The binder covers a surface of a YchJ-like middle NTF2-like domain-containing protein from Paraglaciecola where helices, strands and loops meet, mixing aromatic side chains with polar groups.

Target sequence: MNVHLCFCGSERQFAQCCQPYLQGLSTPSTPEQLMRARYSAYASGHFQFVLDTYTQSQRQTLTLDHLIQSDRETQWLRLEVIDALVDPISSTGQVEFIAYYRFNNETYKMHERSTFYLEDNLWRYDSGTLFEDCGIYRPKRNDICFCGSGKKYKKCCIT

Starting minibinder, 71 residues: MKLTNREKVLIFLENYEAFTEEAAQDLIKELEANPDEDHETTVRRIFKKYFGKAGTLGLLMMFQIVHLLNQ

Predicted structure:
Amino acid sequence: MNVHLCFCGSERQFAQCCQPYLQGLSTPSTPEQLMRARYSAYASGHFQFVLDTYTQSQRQTLTLDHLIQSDRETQWLRLEVIDALVDPISSTGQVEFIAYYRFNNETYKMHERSTFYLEDNLWRYDSGTLFEDCGIYRPKRNDICFCGSGKKYKKCCIT
Amino acid sequence: MKLTNREKVLIFLENYEAFTEEAAQDLIKELEANPDEDHETTVRRIFKKYFGKAGTLGLLMMFQIVHLLNQ
């Protein structure tokens, strides 16, 4: 049994959470499942999965190299899903999430509301709007750690 | 020998296919017009204009160029 917890923060084993999606053995059935799988793909270097799950219009202008270059020297630390909505009339989805990553010895907060469309009965990521609180993130020592451990930052990821 | 901000933006344009000539030209113009403005502020303004819906890709690229400009 693989003891590696999923990158996406679900607290399930990777092999029983996002890995089947990344391997093409299963497809995400909701925008949230797709967003979690795309995060795991970034964190594990599965950039073809990221590219393939864009909407068709976005794929026309993106290449694998765009994605690899954008992720260069980035270490993904944690994902927290804030909200997820599906509008069945328009077949669109919205997912709001916060992710933390390291780049050049700084920790950054990414806060995005992502838009998803259903194309040929498969959810696809189209675009994301960033909240104003994105950027270098320096939690206070007594804040609950962003890694999801439940420990205070000073007892966990501070260094 | 230190690169100018213009040279740094042009190097970034050459190496990052998602970053466009149009965005590069506007960023250079804004950096030269606002030499006392902190680079992150200038870059955020341009990225909101050209990459405001790019989500993850846009954010990662934005802080990569901010890092380059601050070297």
């Amino acid at each position: 049994m693989n003891v590696h917890l999923c990158f996406c923060g679900s607290e399930r084993q990777f092999a029983q959470c996002c890995q089947p999606y990344l391997q093409g053995l299963s497809t995400p059935s909701t925008p949230e499942q797709l967003m979690r799988a795309r995060y795991s793909a970034y964190a594990s270097g599965h950039f073809q999965f990221v590219l393939d799950t864009y909407t068709q219009s976005q794929r026309q202008t993106l290449t694998l190299d765009h994605l690899i270059q954008s992720d260069r020297e980035t270490q993904w630390l944690r994902l927290e899903v804030i909200d997820a909505l599906v509008d069945p009339i328009s077949s669109t989805g919205q997912v709001e999430f916060i992710a933390y990553y390291r780049f050049n010895n700084e920790t950054y907060k990414m806060h995005e509301r992502s838009t998803f469309y259903l194309e040929d009965n498969l959810w696809r990521y189209d675009s994301g709007t960033l909240f104003e609180d994105c950027g270098i993130y320096r939690p206070k020592r007594n804040d609950i750690c962003f890694c999801g451990s439940g420990k205070k930052y000073k007892k966990c990821c501070i260094t | 020998m230190k690169l100018t901000n213009r040279e740094k933006v042009l190097i970034f344009l050459e190496n990052y296919e998602a970053f466009t000539e149009e965005a590069a030209q506007d960023l250079i113009k804004e950096l030269e017009a606002n030499p006392d403005e902190d680079h992150e502020t200038t870059v955020r303004r341009i990225f909101k204009k050209y990459f405001g819906k790019a989500g993850t890709l846009g954010l990662l690229m934005m802080f990569q160029i901010v890092h380059l400009l601050n070297q």

All structures and outcomes here are predictions from a model, and none has been checked by experiment. Each design is compared with the baseline, the best design so far.

## Design 1: A54M

Problem: Binder loop residue A54 only grazes target Y125 and G128. What does the longer side chain of A54M do?

Solution: Predicted affinity holds steady, and the baseline stays. Methionine grazes the same residues, so its extra length seems to go unused, although binder L60 gains contact with target M110.

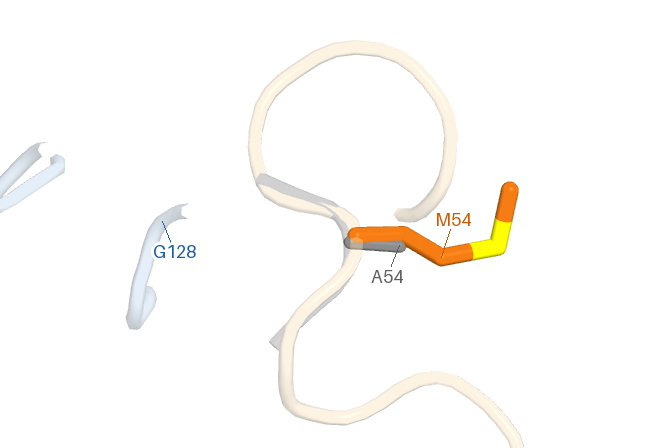
A54M beside target G128, with the old side chain gray, the new one orange and the target blue. These views use one predicted model apiece and draw its polar contacts as dashes; the text counts only contacts that most of the models share.

## Design 2: R44I

Problem: R44, in binder helix 3, hydrogen-bonds to the backbone of target C134. How does R44I fare?

Solution: It ranks lower and is dropped. Isoleucine makes no lasting target contact, probably because it lacks both arginine's reach and its hydrogen-bond donors.

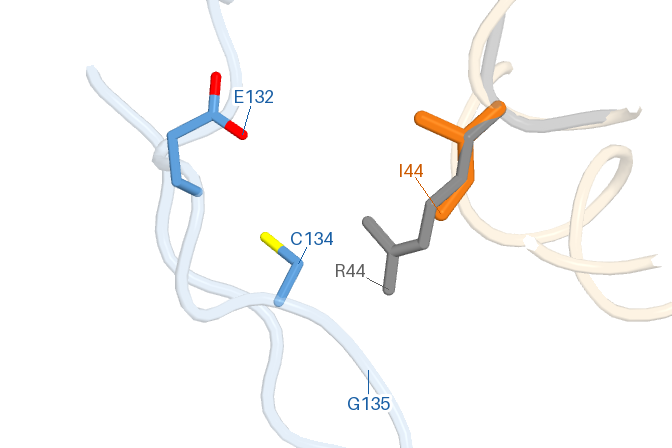
R44I with target E132, C134 and G135.

## Design 3: L57D

Problem: L57, in binder helix 4, lightly brushes target Y54, L62, H66 and S70. What happens with L57D?

Solution: The modelled interface deteriorates sharply, so leucine stays. Aspartate hydrogen-bonds to target Y42, Y54 and S70, but the binder shifts, losing the bond from its R44 to target C134 and the salt bridge from its K48 to target E132. The new bonds probably cannot repay the cost of taking a charge out of water.

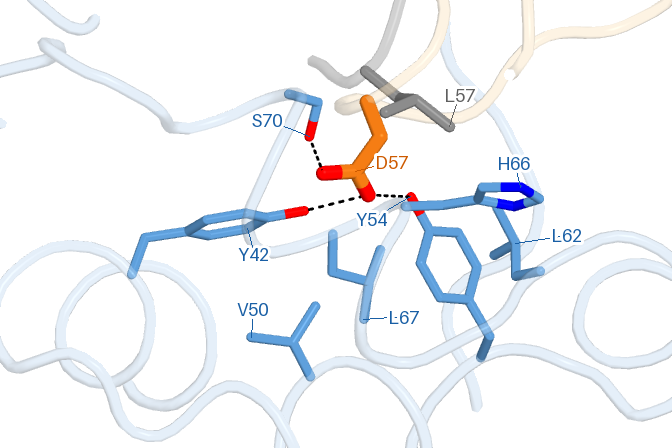
L57D among target residues including Y42, Y54, L62 and S70.

## Design 4: K53S

Problem: Binder loop residue K53 forms a backbone-to-backbone hydrogen bond with target G128. Does shortening it with K53S matter?

Solution: The ranking hardly moves, and lysine is retained. Serine makes the same bond, which needs no side-chain atoms.

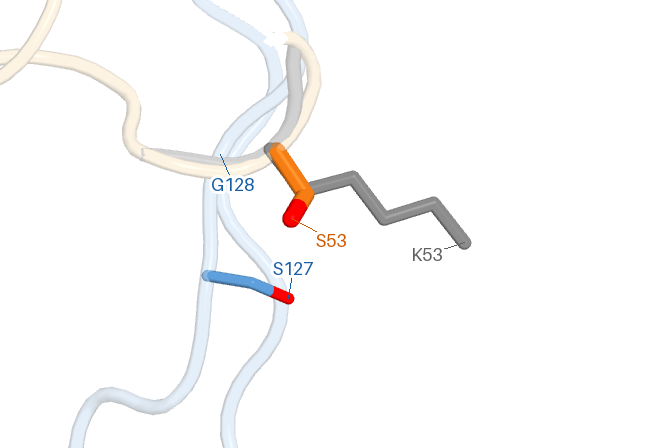
K53S beside target S127 and G128.

## Design 5: K53L

Problem: K53L puts a hydrophobic side chain at the same backbone link to target G128. What follows?

Solution: Predicted affinity falls steeply, and the swap is discarded. The model cannot place the binder reliably, so there are no contacts to explain why. Leucine may disturb a loop better suited to polar residues at this spot.

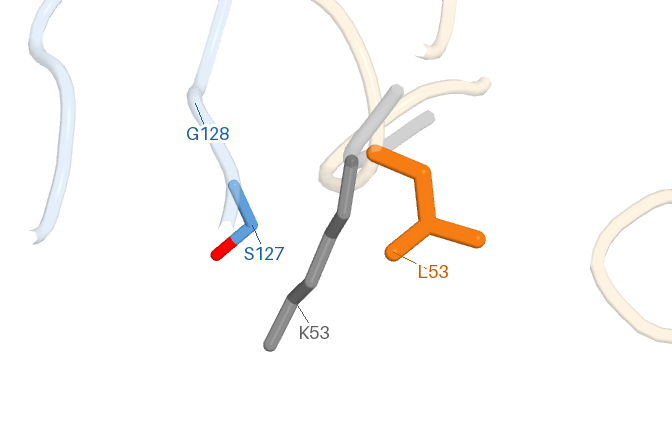
K53L beside target S127 and G128.

## Design 6: N15Q

Problem: N15, in binder helix 1, hydrogen-bonds through its backbone to target Q69. What does the longer amide of N15Q change?

Solution: The design ranks level with the baseline, which stands. Glutamine keeps the backbone bond, suggesting that the added length matters little.

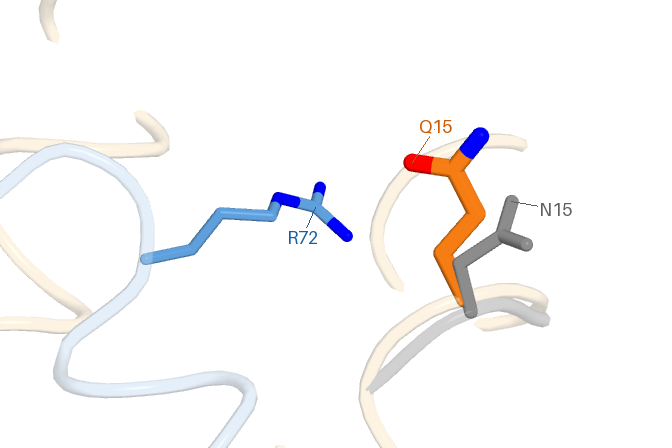
N15Q near target R72.

## Design 7: L57K

Problem: Binder L57 lies loosely against target Y54, L62, H66 and S70. How does the positive charge of L57K fit?

Solution: This swap is predicted to destabilize the complex greatly and is set aside. Lysine rests against target L62 without a polar partner. Since both charges fare badly, this site probably needs a nonpolar side chain, however light leucine's contacts look.

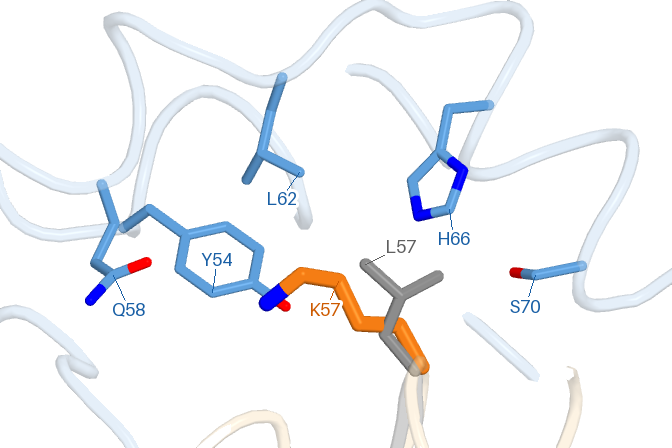
L57K among target Y54, Q58, L62, H66 and S70.

## Design 8: F63R

Problem: F63, in binder helix 4, sits against target Y108 and G135. What comes of F63R?

Solution: Predicted affinity falls, so phenylalanine remains. Arginine lies against target Y101 and F103 instead, hydrogen-bonding to T74 and the S70 backbone, while binder Q64 loses its own bond to that backbone. Arginine apparently gives up useful ring packing and competes with a neighbor.

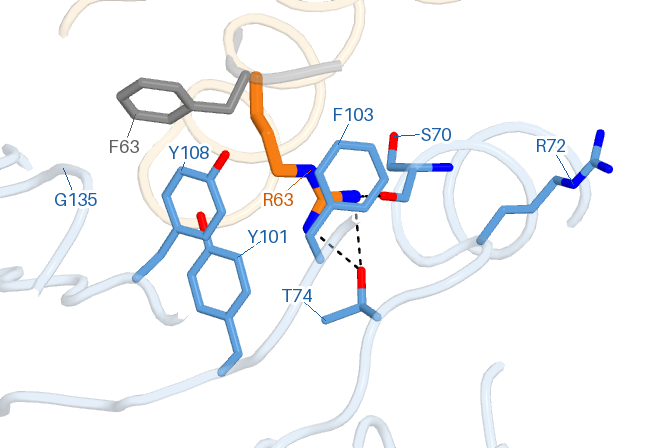
F63R with target residues including S70, T74, Y101, F103 and Y108.

## Design 9: L59H

Problem: L59, in binder helix 4, nestles against target M110, L130 and C134. How does the polar ring of L59H compare?

Solution: The modelled interface improves, and L59H enters the baseline. Histidine keeps those contacts while touching and hydrogen-bonding to target Y101. Binder F63 also reaches target C134, though the salt bridge from binder K48 to target E132 disappears. The ring likely helps by filling leucine's space while offering the tyrosine hydroxyl a partner.

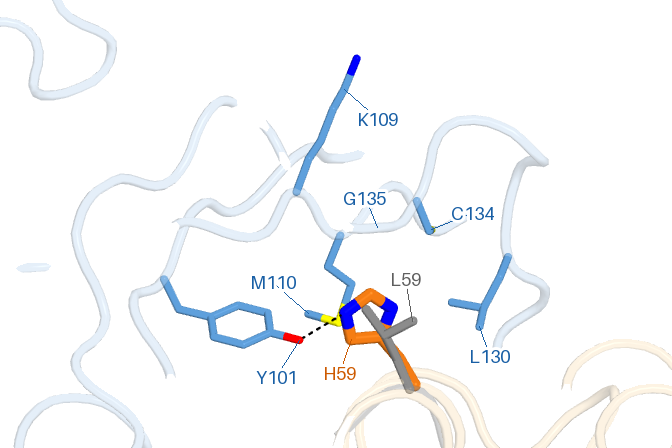
L59H with target residues including Y101, M110, L130 and C134.

## Design 10: Y16F

Problem: Binder loop residue Y16 leans on target Q69. What is the effect of removing its hydroxyl with Y16F?

Solution: Predicted affinity is essentially unchanged, and tyrosine stays. Phenylalanine touches target Q69 and also R72, so the hydroxyl appears dispensable.

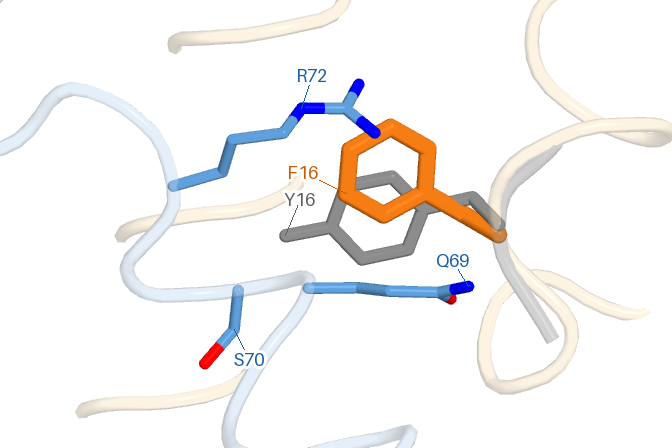
Y16F near target Q69, S70 and R72.

## Design 11: M61L

Problem: M61, in binder helix 4, has no consistent contact with the target. Where does M61L rank?

Solution: It ranks higher and is carried forward with L59H. Leucine only skims target S70, too little to explain the gain. Its less flexible side chain may steady the helix.

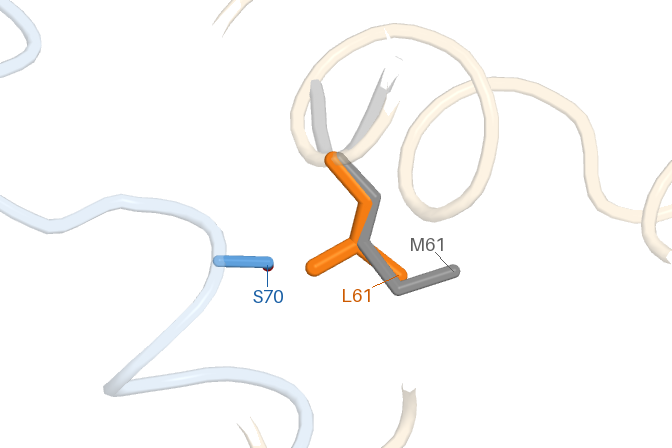
M61L near target S70.

## Design 12: Q64K

Problem: Q64, in binder helix 4, hydrogen-bonds to the target's S70 backbone and rests on its F103. What does Q64K do?

Solution: Predicted affinity rises, and Q64K joins L59H+M61L in the baseline. Lysine preserves both contacts, lies along target R72, and adds hydrogen bonds to the R72 backbone and T74. The backbone of binder N15 now bonds to target R72, and binder L61 settles against target S70. The flexible, charged side chain probably suits this cluster of oxygens at the end of a target helix.

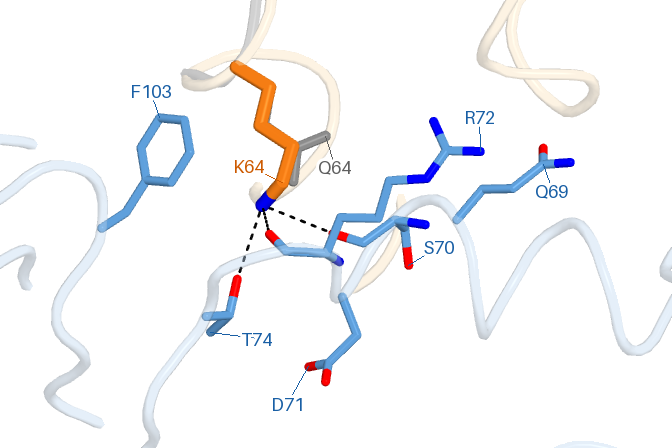
Q64K with target residues including S70, R72, T74 and F103.

## Design 13: E17H

Problem: Binder loop residue E17 touches target Q69 and bonds to it through the backbone, but sits near the similarly charged target D65. What results from E17H?

Solution: The modelled interface is about as good as before, so the baseline holds. Histidine removes the like-charge pairing and adds a hydrogen bond to target Q69, while binder L61 loses its packing against target S70. These changes may be small or may cancel.

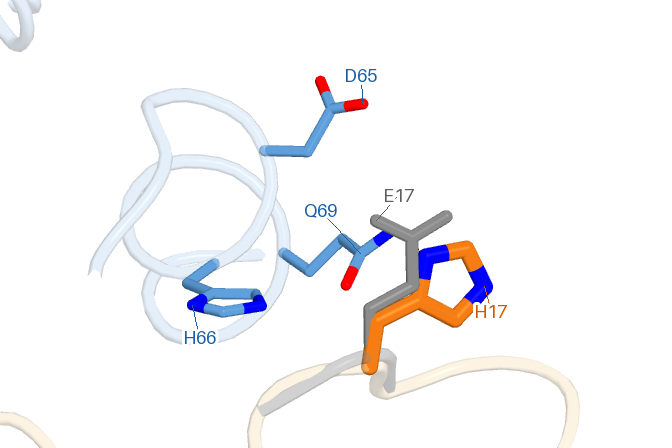
E17H near target D65, H66 and Q69.

## Design 14: G55S

Problem: Binder loop residue G55 pairs its backbone with that of target G128. What happens when G55S adds a side chain?

Solution: The swap is predicted to destabilize the complex, and glycine is kept. Serine hydrogen-bonds to target E112 and Y125, but the backbone pairing goes. Binder T56 also loses its packing against target W76 and its backbone bond to target E112. Even a small side chain seems to crowd the loop out of place.

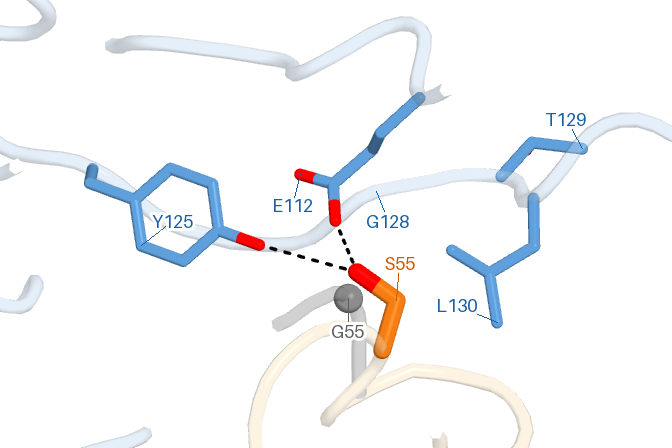
G55S with target E112, Y125, G128, T129 and L130.

## Design 15: G52H

Problem: G52, in the same binder loop, makes glancing contact with target G128 and T129. How does G52H turn out?

Solution: It ranks about the same and is not adopted. Histidine's contacts are just as faint, and binder L61 eases away from target S70. This position seems to have room for a ring but little use for one.

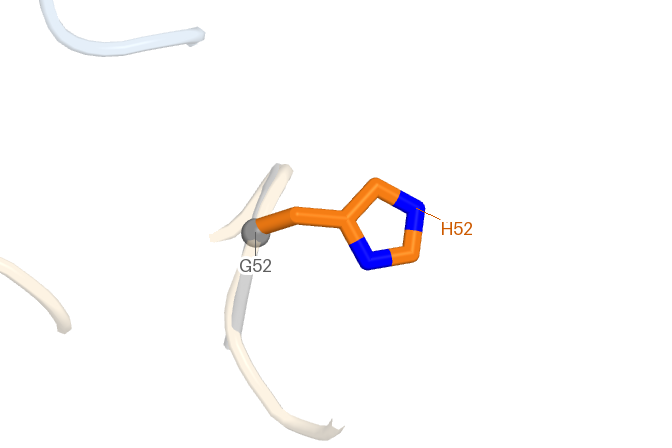
G52H, with no target residue near enough to draw.

## Design 16: E17D

Problem: Binder E17 contacts target Q69 close to target D65. What does the shorter acid of E17D bring?

Solution: Predicted affinity stays level, leaving the baseline in place. Aspartate adds a hydrogen bond to target Q69 and remains near D65. Together with E17H, this suggests that neither the charge nor the extra bond counts for much.

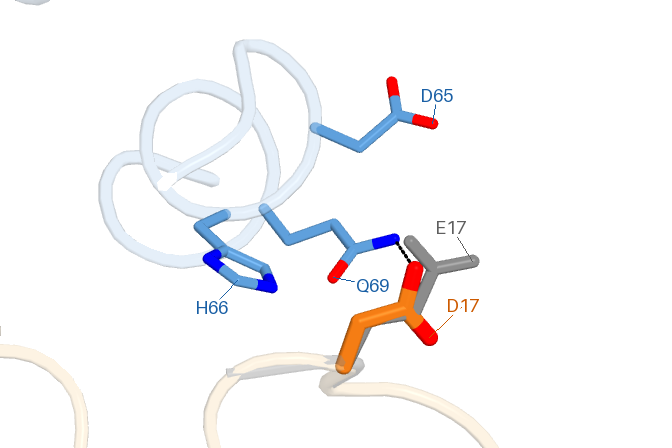
E17D near target D65, H66 and Q69.

## Design 17: K53T

Problem: Binder K53 holds target G128 backbone to backbone. How does the branched side chain of K53T fare?

Solution: The modelled interface neither improves nor deteriorates appreciably, and lysine stays. Threonine preserves the bond, consistent with a position that accepts varied polar residues.

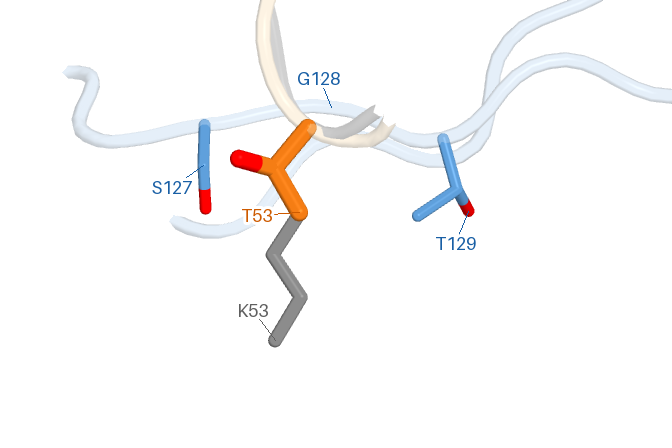
K53T beside target S127, G128 and T129.

## What the target wants

The best design is L59H+M61L+Q64K, which ranks far higher than the start and has a confidently predicted interface.

Final sequence: MKLTNREKVLIFLENYEAFTEEAAQDLIKELEANPDEDHETTVRRIFKKYFGKAGTLGHLLMFKIVHLLNQ

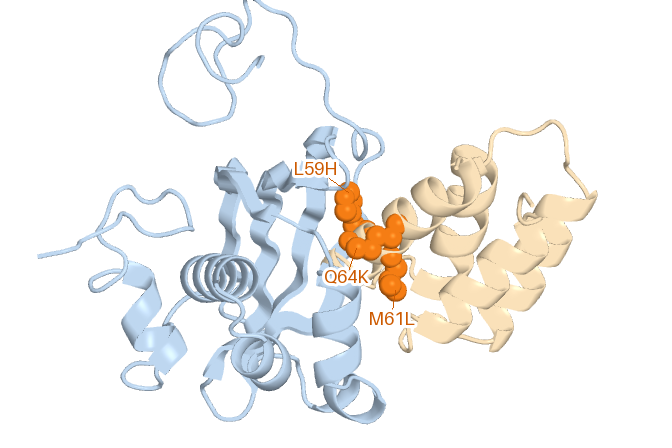
The final complex, with the target pale blue, the binder pale orange and the side chains of L59H+M61L+Q64K as orange spheres.

The predictions favor an interface built on binder helix 4. They prefer histidine at 59 to pack and bond with target Y101, an aromatic ring at 63, lysine at 64 to reach the oxygens of target S70, R72 and T74, and leucines at 57 and 61. Binder T56, L60 and H67 also contact the target's aromatic residues, though no swap tests them.

Outside that helix, the predictions favor arginine at binder position 44 for the target's C134 backbone, and a polar residue at 53 with glycine at 55 for backbone pairing with target G128. Binder positions 15, 16, 17, 52 and 54 tolerate the swaps tried.

The changes to avoid in the binder are either charge at 57, leucine at 53, serine at 55, isoleucine at 44 and arginine at 63. New hydrogen bonds accompany a rise in predicted affinity here only when the residue also keeps the packing and backbone bonds it already had.